Scientist: The target is a putative pyridoxamine 5'-phosphate oxidase domain protein from Betaproteobacteria: MTPALLSDSTVAFIQREVAIDVASCSSDLRPSACRGFACRVSPDRQRLTIFVRRGEAGQLLQDVLGQDVIAVVFCLPATETAIQIKGRQVSLSAASTSDIACVEAYRNAFVDGIVRLGHRREFGLSSMAFEAGQLVALSFTPELVFEQTPGPMAGNRLGGNQP

The starting design is a 76-residue minibinder: MLRRFFLFPIATAILSFLLDEAKERGIDDLKLKIKIKTDDDGNEYVVVDFDDDDDFPIFFFDDDDDDDDDFFSFDF

In silico complex, binder last:
């Protein structure tokens, strides 16, 4: 039995007004990614649920169903602090009415957050637009959690030879 | 932009994620690099370079287009 994988601070952080990215890969390790819209944590912290828009998530959805692997990154715009969570046992379902309400609250909180940082509200609302019928719930069992250091290391230095 | 909050974190995550998956599958010599490139319009995007000359770009655009249905629509 693994000790508590998700600390109180991790559970609180991933449910804030964070930018959310979801990734998976194909059988030949080609990555897919899309944005996420809110995170729910089960009461026992054994399952995480992330919502994605069906229209942008097509390859991601095929990859999670085919490979049963998922990575999710949460970045708080105000601090640029980021947490990555990896997992398996991915299941898909349509978003319930309460899920849709959760995503709407998340969207408003995220937009409010970036407006406080000086971004335009219209831009935030447009970037986070969704229709209820397009939401897919991705539920998975988390297996690894780590915090990422903010800054220029986000991908362009991986392997040590990029600008 | 919003690119900074989405693009940089996912680029790092993709590298570690793919290396872990390769290890799980018994591939211990996978060579890849994750690059962030800028197109002619100033938009940043993620590219996966597999060291065998295939570039595999992954785009997150947060520009004026509120329809993101095409974020994987790059012709590969």
């Amino acid at each position: 039995m693994t000790p508590a994988l998700l600390s109180d601070s991790t559970v609180a952080f991933i449910q804030r007004e964070v930018a959310i990215d979801v990734a998976s890969c194909s059988s030949d390790l080609r990555p897919s990614a899309c944005r996420g819209f809110a995170c729910r944590v089960s009461p026992d912290r054994q399952r995480l649920t992330i919502f994605v828009r069906r229209g942008e998530a097509g390859q991601l959805l095929q990859d999670v169903l085919g490979q049963d692997v998922i990575a999710v990154v949460f970045c708080l715009p105000a601090t640029e602090t980021a947490i990555q969570i990896k997992g398996r046992q991915v299941s898909l379902s349509a978003a319930s009415t309460s899920d849709i309400a959760c995503v709407e609250a998340y969207r408003n909180a995220f937009v409010d957050g970036i407006v406080r940082l000086g971004h335009r509200r219209e831009f935030g609302l447009s970037s986070m637009a969704f229709e209820a019928g397009q939401l897919v719930a991705l539920s998975f069992t988390p297996e690894l959690v780590f915090e990422q250091t903010p800054g220029p290391m986000a991908g362009n230095r991986l392997g040590g030879n990029q600008p | 932009m919003l690119r900074r909050f989405f693009l940089f974190p996912i680029a790092t995550a993709i590298l570690s994620f793919l290396l872990d998956e390769a290890k799980e599958r018994g591939i211990d010599d996978l060579k890849l690099k994750i690059k962030i490139k800028t197109d002619d319009d100033g938009n940043e995007y993620v590219v996966v370079d597999f060291d065998d000359d295939d570039d595999f770009p992954i785009f997150f655009f947060d520009d004026d287009d509120d329809d993101d249905d095409d974020f994987f629509s790059f012709d590969f």

How does it sit?

Colleague: Its first helix lies across the target's strands, with F6 against target A19, I20, D21, R35 and F110, and F17 against target S24, C25, V69, A71 and K86. Binder strands gather around target P31. All structures here, and all verdicts on binding, are computed rather than measured.

Scientist: The first step is F8R with L18K. F8 grazes target G155, while L18 rests on target C25, L29 and P31. True or false: this variant is predicted to outperform the start.

Colleague: False, it would fall far short. No reliable pose emerges. Lysine may suit that greasy patch poorly, though F8R could contribute.

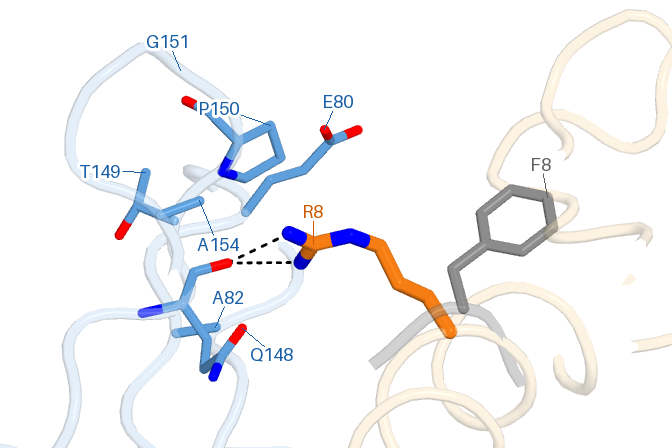
F8R near target Q148, P150 and A154, with old side chains gray, new ones orange and target residues blue. Here and below, any dashes link polar atoms that lie close in one sampled model; the text goes by what most predictions agree on, which may be fewer bonds.

Scientist: Suppose someone swaps in L18Y and A22V, where A22 just brushes target L29. A predicted upgrade?

Colleague: No, a large downgrade, again without a dependable pose. Two larger side chains may crowd target L29.

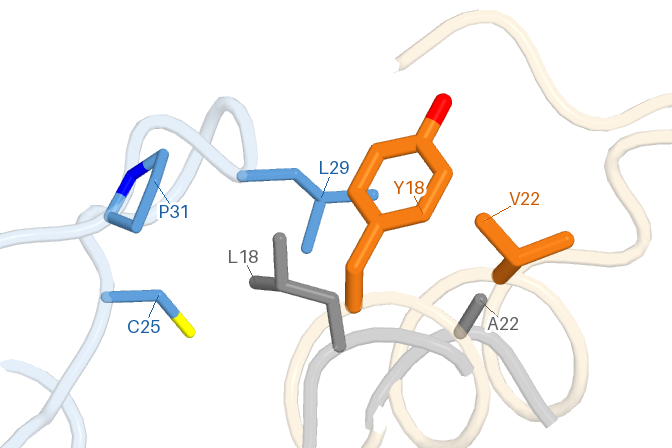
L18Y and A22V with target C25, L29 and P31.

Scientist: Binder E21 touches target V69 and forms a salt bridge with R88, and binder F56 lies against target R30 and P31. Predict the consequence of E21D with F56Y.

Colleague: Probably much weaker engagement, and the binder cannot be placed with confidence. Aspartate keeps the charge but may be too short to reach target R88.

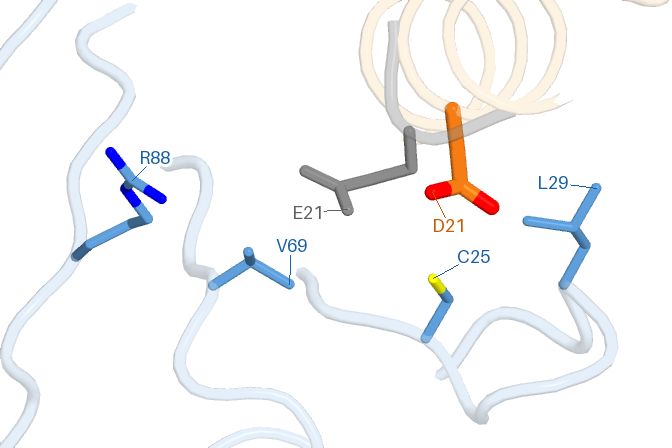
E21D with target C25, L29, V69 and R88.

Scientist: T12 skims target Q148, M153 and L158. Quick check on T12R with F56Y: predicted gain, loss, or wash?

Colleague: A large gain, making this the incumbent. The pose shifts, R12 lies against target P150, and Y56 keeps the old contacts. Binder A13's backbone and S16 gain hydrogen bonds to target Q84 and Q148 respectively, and D20 meets target F146. Arginine's reach may help. Since F56Y is tolerated here, E21D looks the likelier culprit in the previous step.

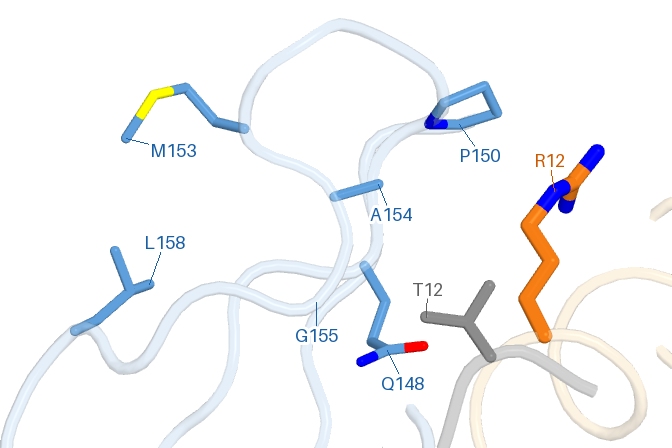
T12R with target Q148, P150, M153 and L158.

Scientist: F6 occupies its site by target A19 and F110, and L18 now touches target L29 and P31. Is F6N with L18I predicted to bind more strongly?

Colleague: No, it appears to bind far more weakly. I18 keeps those contacts, but the pose moves and N6 only grazes target C75, P77 and E80. Binder R4 loses its salt bridge to target E80. A small amide probably cannot replace the ring.

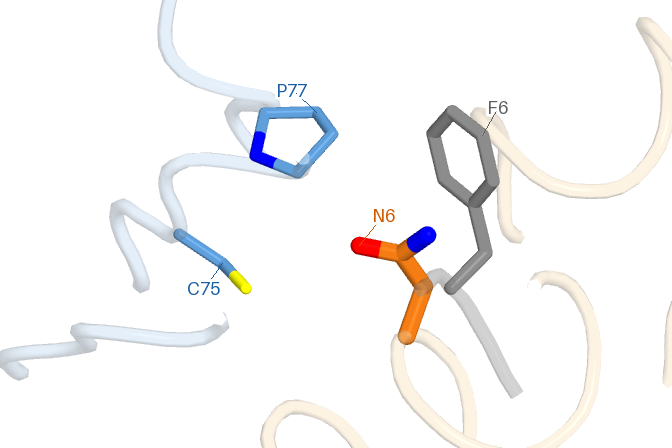
F6N near target C75 and P77, with the old binder overlaid on the new pose.

Scientist: F5 leans on target P77. True or false: F5Q with F6N would beat the incumbent in the predictions.

Colleague: False, it would do far worse. Neither new residue holds a contact, and binder P9 slides from target C75 toward A82, Q148 and P150. The rings seem to anchor this end of the helix.

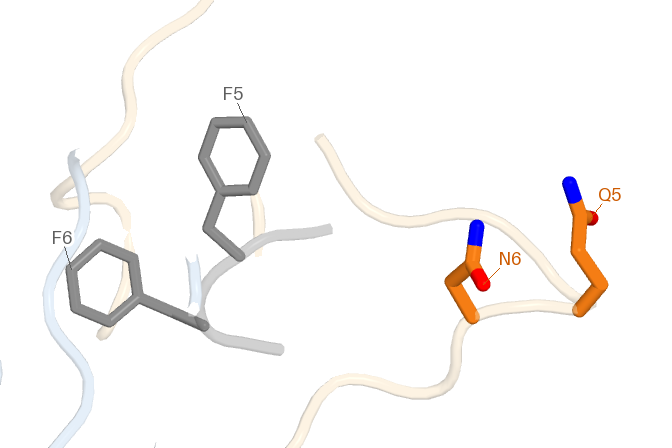
F5Q and F6N, with the old binder overlaid on the new pose.

Scientist: In the current pose, binder F59 covers target A33, C34 and R35, and F61 also meets R35. Would swapping in F59Y and F61N be an upgrade?

Colleague: No, a predicted downgrade. Y59 has no lasting contact, and N61 only brushes target R53 and E56. Losing aromatic cover over target R35 may be the cost.

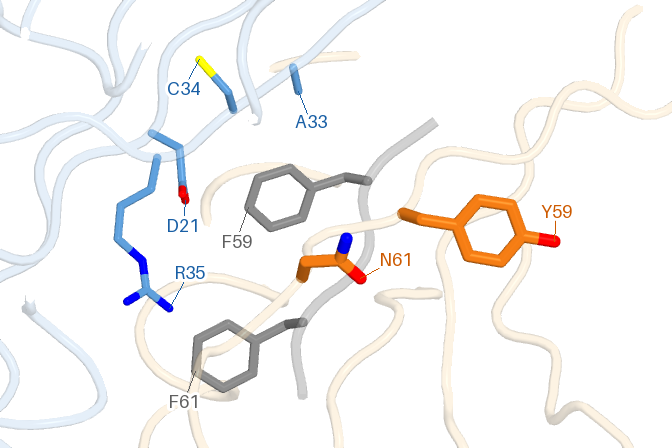
F59Y and F61N with target D21, A33, C34 and R35.

Scientist: Predict the consequence of F59Y with R12T, which reverts the residue touching target P150.

Colleague: Probably weaker engagement. This time Y59 keeps the old contacts and hydrogen-bonds to target D21, so tyrosine can fit. But T12 merely skims target Q148, and the contacts gained earlier by binder A13, S16 and D20 disappear. That suggests R12 supports them, though it never changes alone.

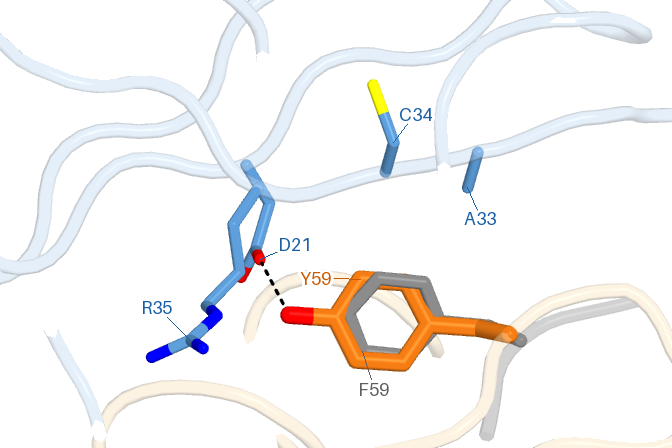
F59Y with target D21, A33, C34 and R35.

Scientist: R3 has no stable contact, S16 hydrogen-bonds to target Q84 and Q148, and L18 meets target L29 and P31. R3G, S16T and L18I together: gain, loss, or wash?

Colleague: A predicted gain, and all three carry forward. T16 keeps the bond to target Q148, loses the one to Q84, and nestles against F146 and G155. I18 adds target C25, while G3 stays clear. Threonine's extra methyl and isoleucine's shape may improve the fit, but the credit cannot be divided.

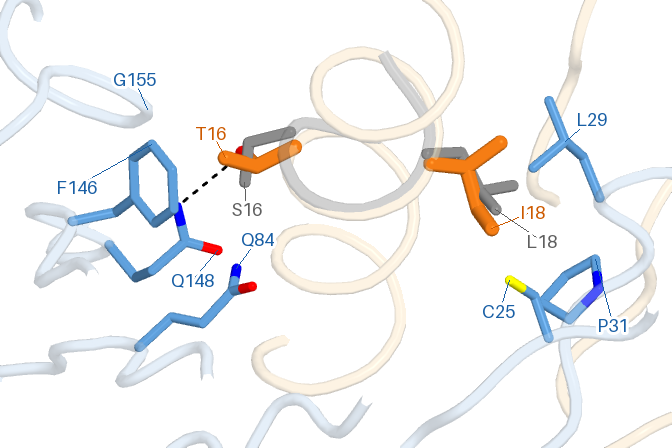
S16T and L18I with target C25, L29, P31, F146 and Q148.

Scientist: F6 now contacts target A19, D21, R35 and F110, while F71 has no regular partner. Is F6E with F71V predicted to bind more strongly?

Colleague: No, far more weakly. V71 stays unengaged. E6 forms a salt bridge with target R35, but loses F110 and sits near the negative D21. The ion pair apparently cannot make up for repulsion and lost packing.

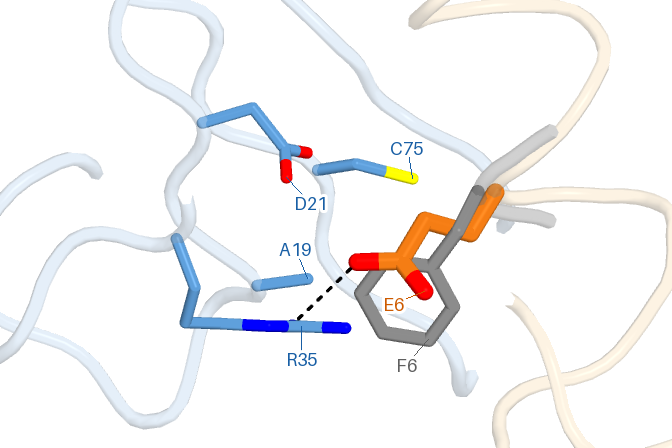
F6E with target A19, D21 and R35, with the old binder overlaid on the new pose.

Scientist: Binder P9 sits on target V73 and C75, and E24 pairs with target R88. Binder R25 touches target L29 and hydrogen-bonds to Q67 and the S27 backbone. True or false: P9S, E24Y and R25A together would outperform the incumbent.

Colleague: False, they are predicted to do far worse, with no trustworthy pose. The mutations plausibly weaken both a nonpolar contact and the polar links at the helix's far end.

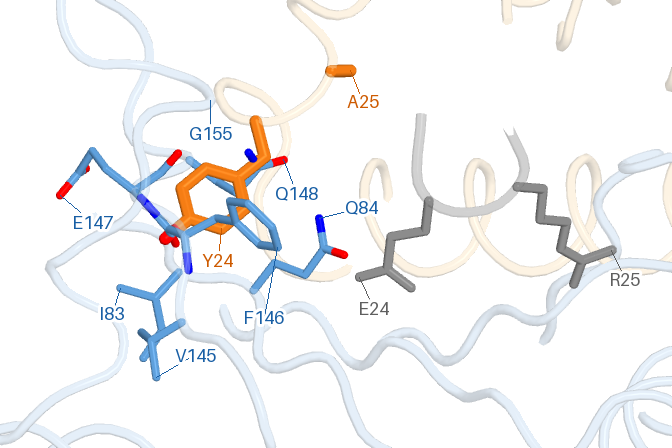
E24Y and R25A laid onto the earlier design's pose, with target Q84, F146, E147 and Q148.

Scientist: M1 touches target H119. Binder E21 now meets target L29 and forms salt bridges with K86 and R88. Suppose someone swaps in M1E and E21D. An upgrade?

Colleague: No, a large predicted downgrade, and the placement is uncertain. Both variants carrying E21D behave this way, which suggests glutamate's length matters, though M1E may add harm.

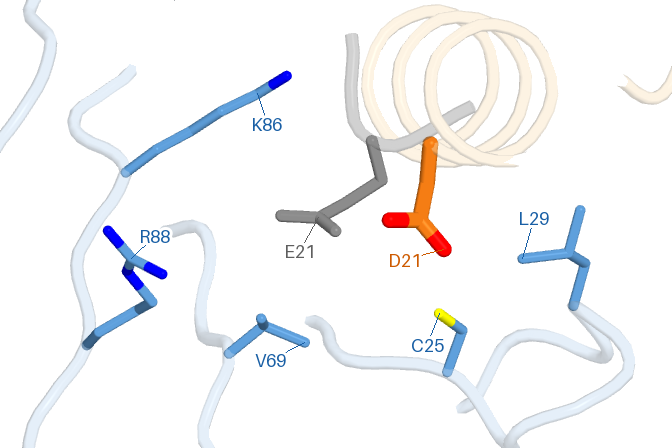
E21D with target L29, V69, K86 and R88.

Scientist: I10 contacts target D21, A33 and V73, next to F6's site. Predict the consequence of F6R with I10F.

Colleague: Probably much weaker engagement. R6 finds no stable partner, F10 loses target A33, and binder P9 leaves target V73 and C75. Arginine might complement target D21, but R35 could repel it, and the larger F10 may disturb the helix's seating.

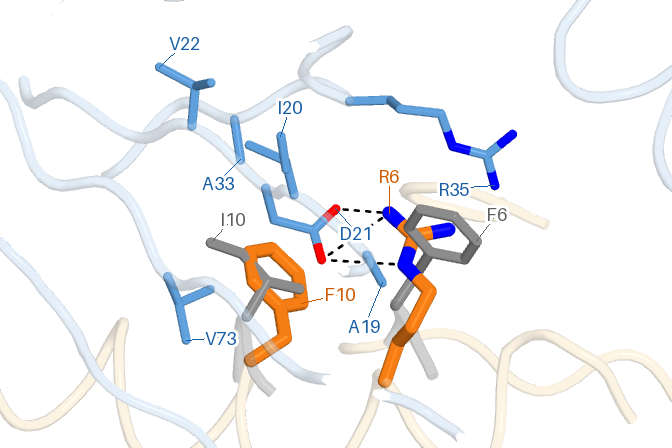
F6R and I10F with target A19, D21, R35 and V73.

Scientist: F5 meets target P77 and H119, and F17 sits among target A23, S24, C25, V69, A71 and K86. F5G with F17Y: gain, loss, or wash?

Colleague: A large predicted loss, without a credible pose. Glycine removes a ring and can loosen a helix, while tyrosine's hydroxyl may not fit that enclosed site. Either could be responsible.

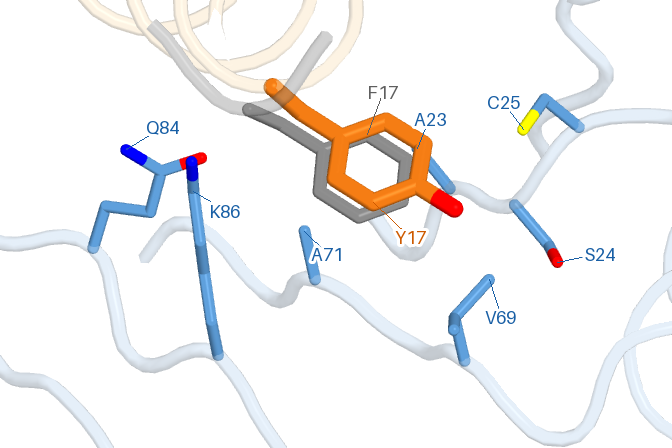
F17Y with target A23, C25, V69, A71 and K86.

Scientist: I14 touches target P31, and F72 makes no consistent contact. Is I14V with F72L predicted to bind more strongly?

Colleague: Yes, it appears to, and becomes the incumbent. V14 still touches target P31, L72 stays unengaged, and binder M1 loses target H119. The contacts do not explain the gain.

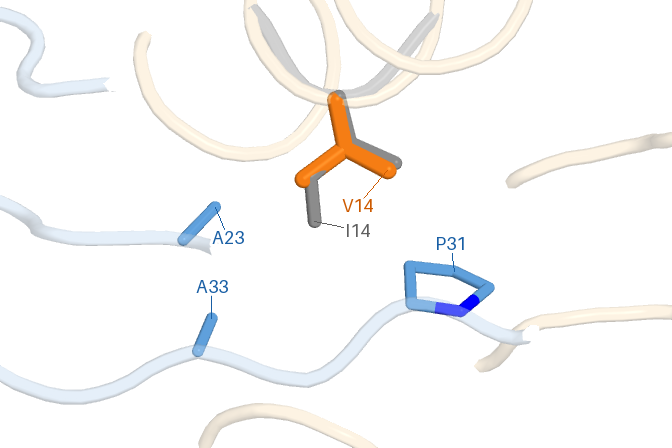
I14V with target A23, P31 and A33.

Scientist: F6 still holds its site, and binder D62 brushes target F123. True or false: F6N with D62E would outperform the incumbent.

Colleague: False, it is predicted to be far worse. Neither new residue keeps a contact, and binder R4 and P9 lose their partners. Again, removing the ring seems to unseat its neighbors.

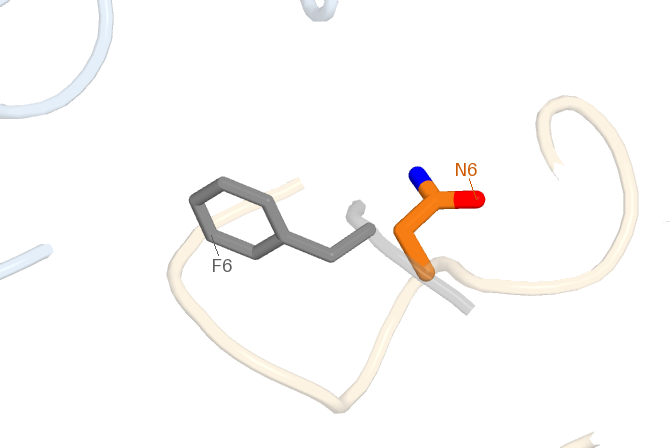
F6N, with the old binder overlaid on the new pose.

Scientist: Suppose D62E comes with F60V instead. F60 starts out against target A33 and C34 but has no firm contact now. An upgrade?

Colleague: No, a large predicted downgrade. Neither new residue engages the target, and binder E21 trades packing against target K86 for L29. That hardly explains it. F60 might support the binder's own fold.

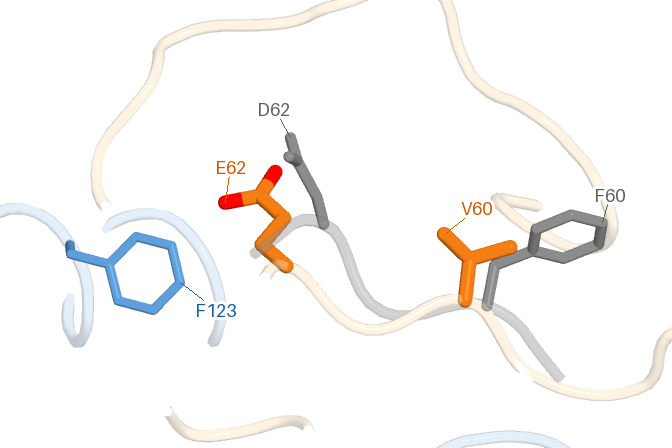
F60V and D62E near target F123, with the old binder overlaid on the new pose.

Scientist: F5 now lies against target P77 and E80, and F6 is unchanged. Predict the consequence of F5Q with F6N on this incumbent.

Colleague: Probably much weaker engagement. The pose shifts, Q5 only grazes target E80, and N6 skims target C75 and P77. Binder R4 loses its salt bridge. The intervening gains evidently do not make these rings dispensable.

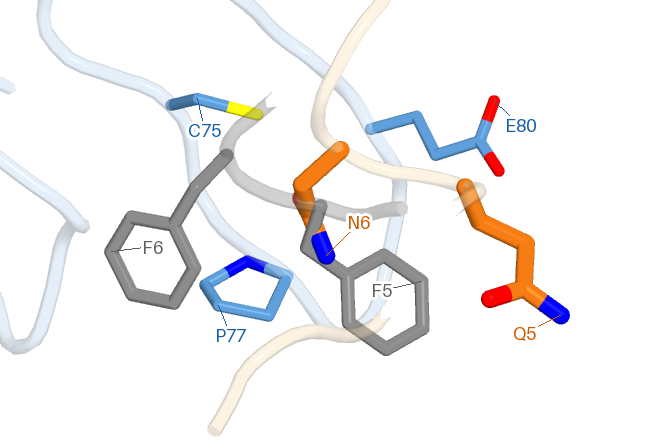
F5Q and F6N near target C75, P77 and E80, with the old binder overlaid on the new pose.

Scientist: Which design comes out best?

Colleague: The one carrying R3G, T12R, I14V, S16T, L18I, F56Y and F72L. It is predicted to bind far better than the start, with a confidently modelled interface: MLGRFFLFPIARAVLTFILDEAKERGIDDLKLKIKIKTDDDGNEYVVVDFDDDDDYPIFFFDDDDDDDDDFLSFDF

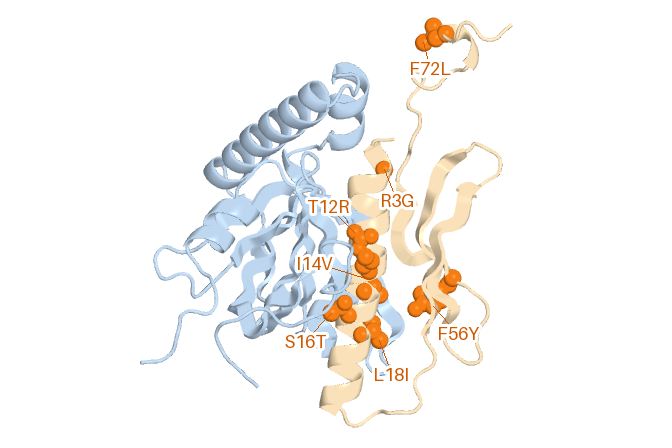
The final complex, with the target pale blue, the binder pale orange and side chains differing from the start as orange spheres.

Scientist: So what does this target want from a binder?

Colleague: The predictions favor a helix with a nonpolar face. It has phenylalanine at binder position 6, against target A19, D21, R35 and F110, and F5 and F17 as further aromatic contacts. Compact P9, I10, V14 and I18 line the stretch from target C75 and V73 to P31 and L29. On the binder's strand, F59 and F61 cover target R35.

Around that face, they favor R12 reaching target P150 and T16 meeting target F146 and Q148. Binder D20, E21 and E24 answer the positive patch of target K86, R88 and R157, while R4 pairs with target E80 and R25 bonds to target Q67.

They disfavor asparagine, glutamate or arginine at binder position 6, lysine or tyrosine at 18, and shortening E21. Even trimming F60, away from steady target contact, deserves caution. Every step combines mutations, so these preferences for individual positions remain inferences.